# Mutations in a nanobody designed against PurS

The target was the phosphoribosylformylglycinamidine synthase subunit PurS from Dadabacteria bacterium.

Target sequence: MKQFSVKIEVKLKPVVLDPQGKAVLNALSGLGFSGVSDARVGKIVELTMEGASADEVGRKADEMCRKLLSNPVIEDSSVEITEK

Starting nanobody, numbered sequentially along the chain: DVQLVESGGGLVQAGGSLRVSCAASGRTSRLGEYGWFRQAPGKEREFVAAINRYTLSTYYADSVKGRFTISRDSAKNTVYLQMNSLKPEDTAVYYCAADKKARLSGYDIAEHYSYWGQGTQVTVSS

All structures and effects on binding described here were computed, not measured.

## Y54R, T55I and L104K

In the starting design, which served as the first template, Tyr54 of CDR2 lay against the target's Asp55, Gly58 and Ile81, and Thr55 against its Asp62. Leu104 of CDR3 shared a backbone hydrogen bond with target Ser77. Mutating all three was predicted to be severely damaging. Ile55 still touched Asp62, but Arg54 moved to the target's Ser77 and Val79, and both Arg54 and Lys104 paired with Asp62. The nanobody's Arg72 reached target Asp55. These salt bridges apparently could not replace the original packing and backbone bond, although no single mutation could be blamed.

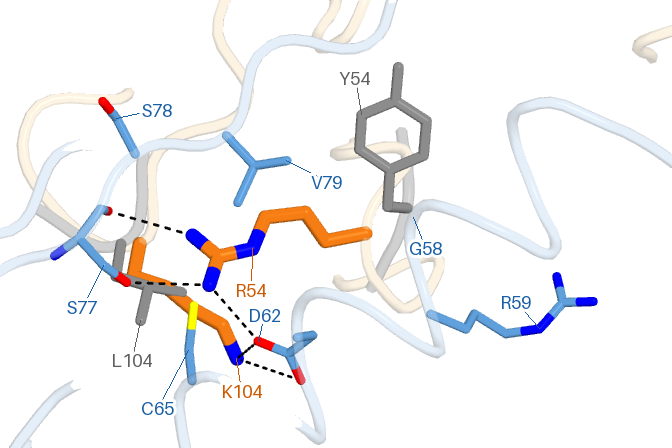
Y54R and L104K near target Asp62, Ser77 and Val79, with old side chains in gray, new ones in orange and target residues in blue. In every panel, a dashed line is a polar contact in that particular model; the text goes by what most predictions agree on, which may be fewer bonds.

## Y54D

This variant exchanged only Tyr54, the ring resting on the target's Asp55, Gly58 and Ile81. It came out far behind in the prediction, with no reliable bound arrangement. Aspartate probably covered too little surface and brought a negative charge close to target Asp55.

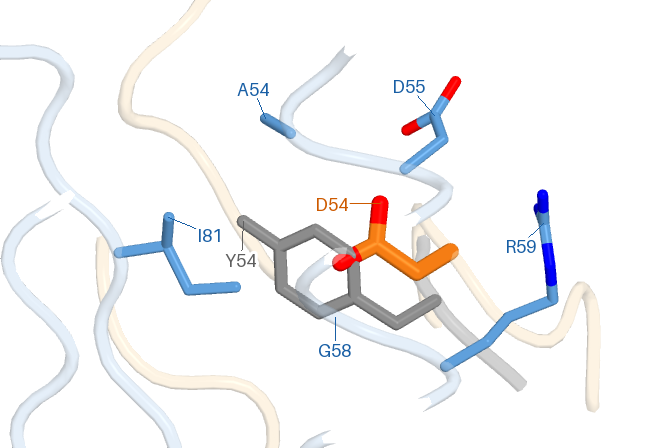
Y54D laid onto the template's pose, near target Asp55, Gly58 and Ile81.

## R53E, K101I and L104I

The nanobody's Arg53 and Lys101 formed salt bridges with target Asp55 and Glu9, respectively, while Leu104 bonded to the Ser77 backbone. Replacing the three was predicted to weaken binding greatly, and the complex could not be modelled with confidence. Removing two positive charges and adding a negative one plausibly suited this acidic surface poorly, but the effects were not separated.

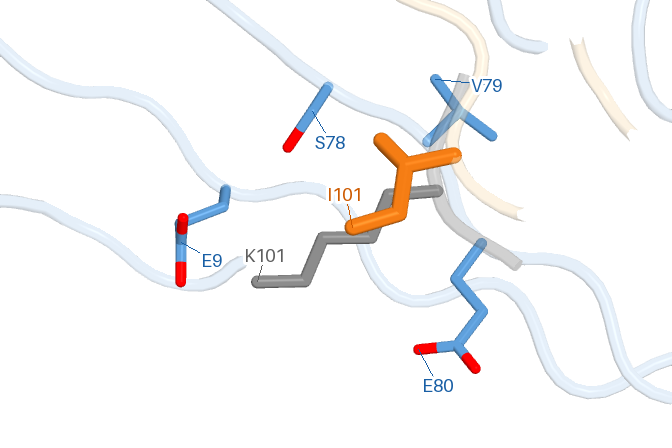
K101I beside target Glu9, Ser78, Val79 and Glu80.

## R53K, A102V and R103H

Arg53 paired with target Asp55, Ala102 made a backbone hydrogen bond to Val79, and Arg103 only grazed Ser77 and Ser78. The combined mutations were predicted to be advantageous, and this variant became the template. Lys53 kept the salt bridge, Val102 kept the backbone bond, and His103 settled against Ser78. The nanobody's Thr55 and Leu104 also gained contact with target Arg59 and Cys65, respectively. A closer overall fit may have explained the gain, which belonged to the set as a whole.

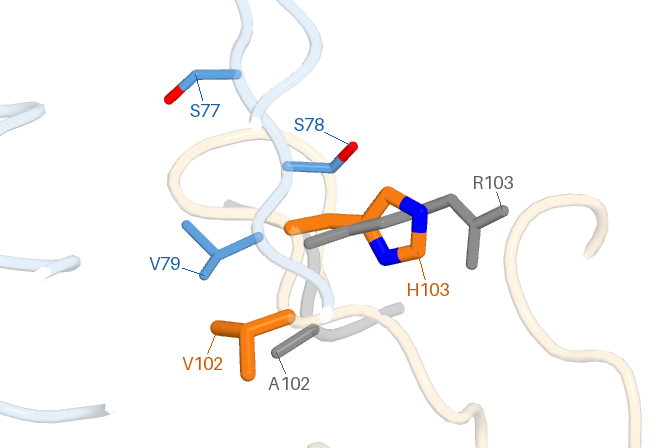
A102V and R103H alongside target Ser77, Ser78 and Val79.

## Y54D in the updated template

Tyr54 now touched the target's Ala54 as well as Asp55, Gly58 and Ile81. Aspartate here was again predicted to be highly damaging and left the docking uncertain. The same result in two backgrounds suggested that this helical patch needed a broad side chain without negative charge.

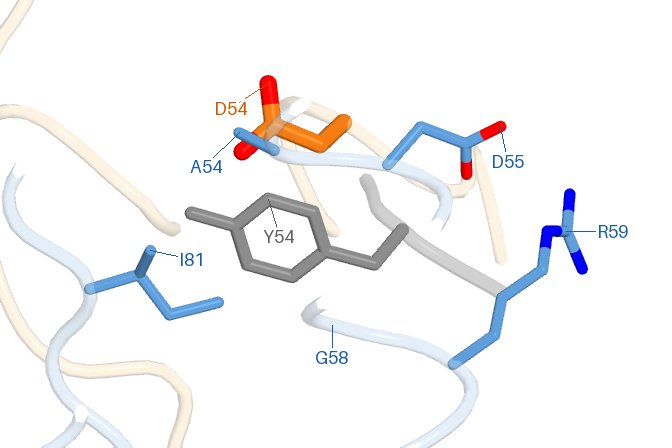
Y54D near target Ala54, Asp55, Gly58 and Ile81.

## K100Y, V102Y and H103N

Within CDR3, Lys100 packed and formed a salt bridge with target Glu80, Val102 bonded to the Val79 backbone, and His103 rested on Ser78. The triple variant fell far behind in the prediction, and no dependable pose emerged. Loss of the charge pair or of the histidine's packing could have contributed, but the cause remained unresolved.

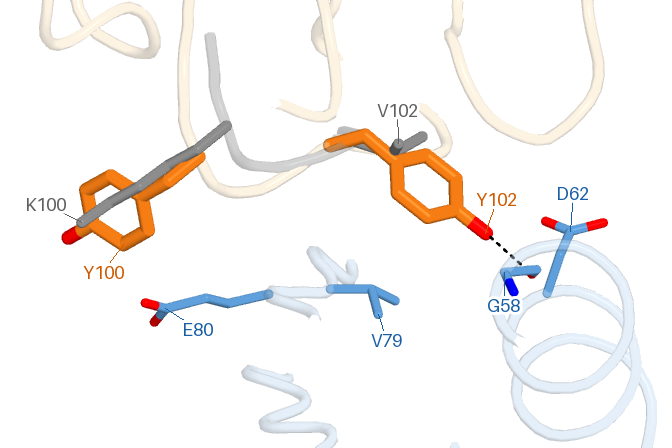
V102Y and K100Y near target Asp62, Val79 and Glu80.

## T55P

The nanobody's Thr55 lay against Arg59 and Asp62 on the target helix. Proline in its place was predicted to weaken binding. Pro55 touched Gly58 and Arg59, neighbouring Leu56 gained a backbone hydrogen bond to target Asp55, and Tyr54 lost contact with Gly58. In CDR3, Lys101 packed against target Glu9 but also approached the like-charged Lys11. The rigid proline may have reshaped CDR2 and shifted the nanobody unfavorably.

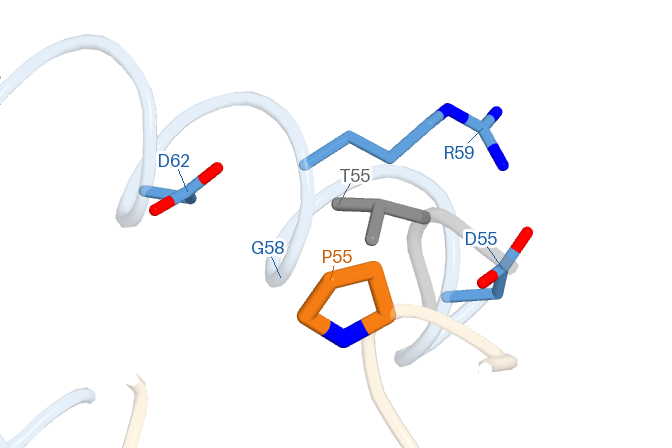
T55P near target Asp55, Gly58, Arg59 and Asp62.

## G106N

Gly106 in CDR3 had no lasting contact with the target. The asparagine variant came out ahead in the prediction and was adopted as the template. Asn106 lay against target Asp76 and hydrogen-bonded to it. A small polar side chain probably helped by engaging an acidic residue from a previously unused position.

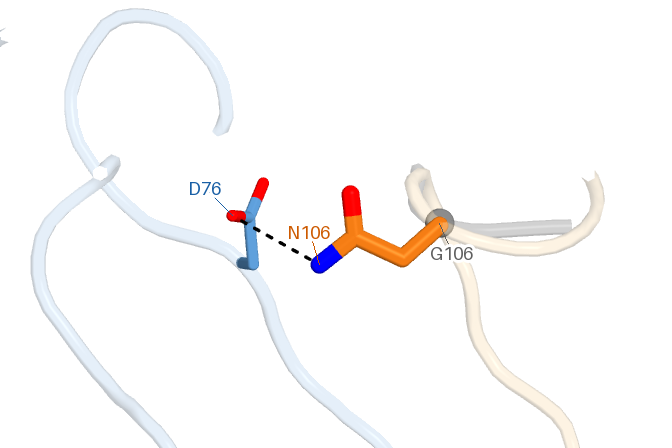
G106N beside target Asp76.

## V102F

Val102 held the target through its backbone hydrogen bond to Val79. Phenylalanine was predicted to strengthen binding, and the mutation was carried forward. Phe102 preserved the bond and added packing against target Asp62 and Val79, apparently filling space between helix and strand. The gain came despite the loss of the salt bridge from Lys53 to target Asp55.

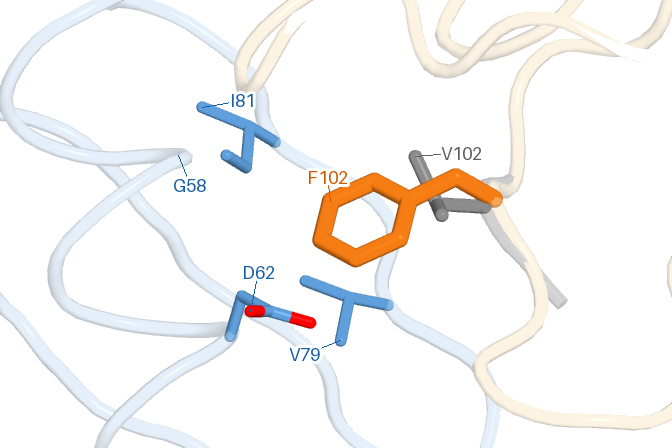
V102F among target Gly58, Asp62, Val79 and Ile81.

## F102D

The next mutation removed the Phe102 ring from its place against target Asp62 and Val79. The predicted damage was large, and no trustworthy complex was obtained. Aspartate would have given up the packing and placed a charge between a nonpolar valine and another aspartate, a likely reason for the loss.

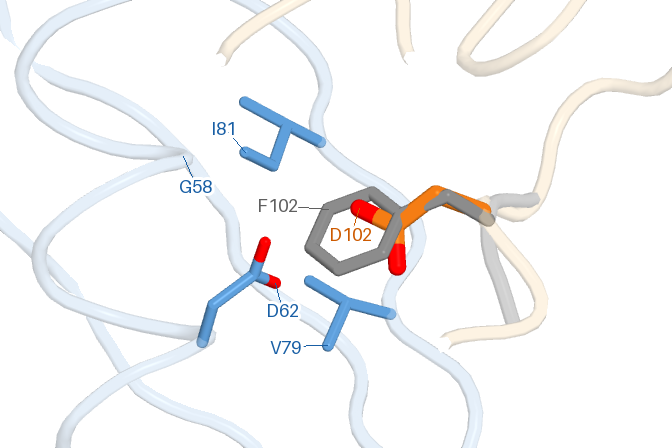
F102D near target Gly58, Asp62, Val79 and Ile81.

## F102Q, S105H and N106V

Phe102 contacted target Asp62 and Val79, while Ser105 and Asn106 both hydrogen-bonded to Asp76. Changing them together was predicted to weaken binding sharply. Gln102 retained the backbone bond and packing with Val79 but left Asp62. His105 only brushed target Pro72, and Val106 touched Asp76 without bonding to it. Losing the ring and both polar contacts at once may have loosened CDR3.

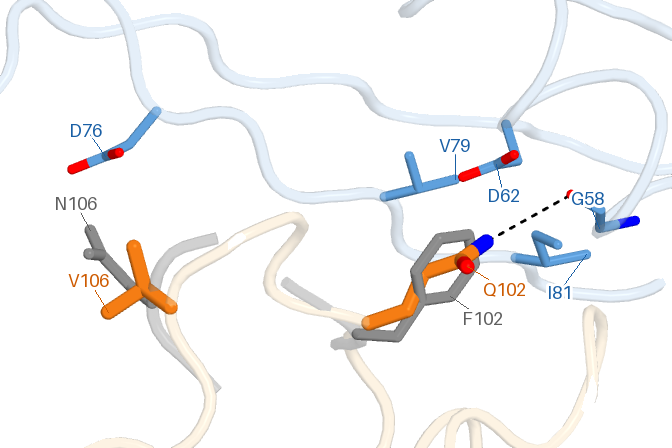
F102Q and N106V with target Asp62, Asp76 and Val79.

## S105L

Ser105, a hydrogen-bond partner of target Asp76, was mutated alone to leucine. This variant came out behind in the prediction. Leu105 packed against Asp76, and both it and Asn106 made backbone hydrogen bonds to that residue, so the contacts offered no clear explanation. A bulky nonpolar group may have fitted these charged surroundings poorly.

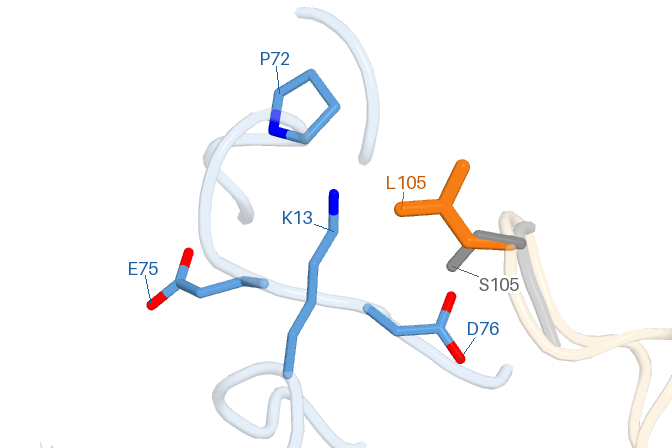
S105L near target Lys13, Pro72, Glu75 and Asp76.

## K53N

By this stage Lys53 made only glancing contact with target Asp55. Asparagine was predicted to be tolerated, with essentially no change, and the template was kept. Asn53 was equally peripheral, while the nanobody's Arg30 formed a salt bridge with Asp55. A positive charge at position 53 thus seemed dispensable in this background.

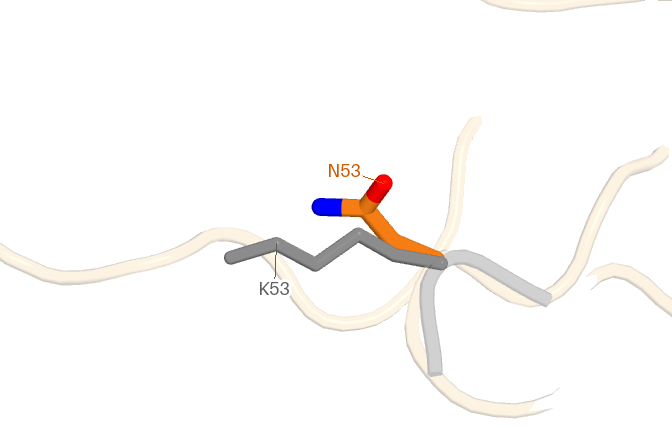
K53N, with no target residue close enough to be drawn.

## Y54F, Y59W and F102L

Tyr54 covered the target's Ala54, Asp55, Gly58 and Ile81, Tyr59 in CDR2 scarcely reached Arg66, and Phe102 lay on Asp62 and Val79. The three mutations together were predicted to be damaging. Phe54 kept the tyrosine's contacts and added target Arg59, Trp59 found no stable partner, and Lys53 regained its salt bridge. Leu102 kept the backbone bond but lost the ring's packing, a plausible though untested source of the decline.

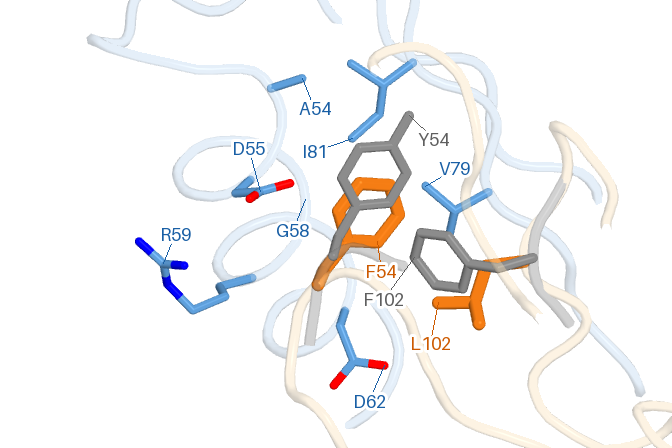
Y54F and F102L near target Asp55, Gly58, Asp62, Val79 and Ile81.

## S105G

This mutation removed the side chain of Ser105, which hydrogen-bonded to target Asp76. The variant came out about level in the prediction and did not replace the template. Gly105 hardly touched Asp76, and Asn106 lost its hydrogen bond there too, while Tyr59 gained one to target Arg66. Unless that new bond compensated, the bonds to Asp76 were not essential, and leucine's earlier penalty more likely reflected its bulk.

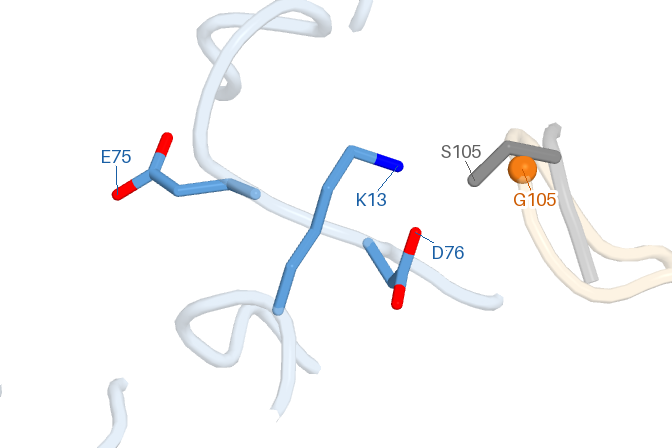
S105G near target Lys13, Glu75 and Asp76.

## F102Y

A hydroxyl was added to the Phe102 ring, which rested on target Asp62 and Val79. The mutation was predicted to be tolerated without appreciable gain, so phenylalanine stayed. Tyr102 retained the packing and the Val79 backbone bond, and added hydrogen bonds to the target backbone at Gly58 and Asp62. These may only have repaid the cost of taking the hydroxyl out of water. The result also suggested that tyrosine alone had not caused the setback of the K100Y, V102Y and H103N variant.

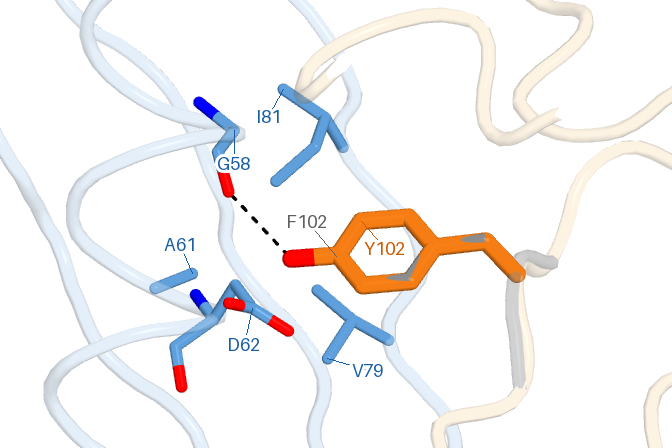
F102Y among target Gly58, Ala61, Asp62, Val79 and Ile81.

## The final design and the target's preferences

The best design carried R53K, A102F, R103H and G106N. It came out far ahead of the starting nanobody in the prediction, with a confidently modelled interface.

Final sequence: DVQLVESGGGLVQAGGSLRVSCAASGRTSRLGEYGWFRQAPGKEREFVAAINKYTLSTYYADSVKGRFTISRDSAKNTVYLQMNSLKPEDTAVYYCAADKKFHLSNYDIAEHYSYWGQGTQVTVSS

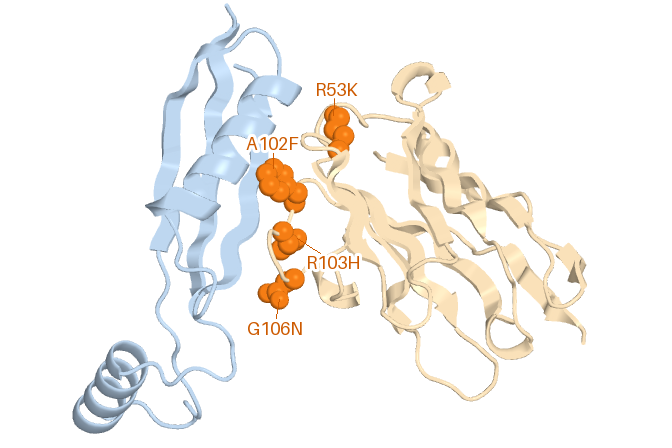
The final complex, with the target in pale blue, the nanobody in pale orange and the side chains that differ from the start as orange spheres.

The predictions favored a CDR3 running along the target's strand, with backbone hydrogen bonds from position 102 to Val79 and from Leu104 to Ser77. Position 102 did best with an aromatic ring, phenylalanine or tyrosine, against Asp62 and Val79. Around it, Lys100 met target Glu80, Lys101 paired with Glu9, His103 rested on Ser78, and Leu104 on Cys65 and Arg66, although these four were changed only in combinations. Near target Asp76, a small residue suited position 105, and asparagine was preferred to glycine at 106.

In CDR2, the predictions favored keeping the Tyr54 ring over the target's Ala54, Asp55, Gly58 and Ile81, and Thr55 against Arg59 and Asp62, while position 53 accepted lysine or asparagine. They disfavored aspartate at 54 or 102, proline at 55 and leucine at 105. Additional salt bridges and hydrogen bonds did not reliably improve predicted binding, and preserving the aromatic packing and backbone pairing appeared to matter more.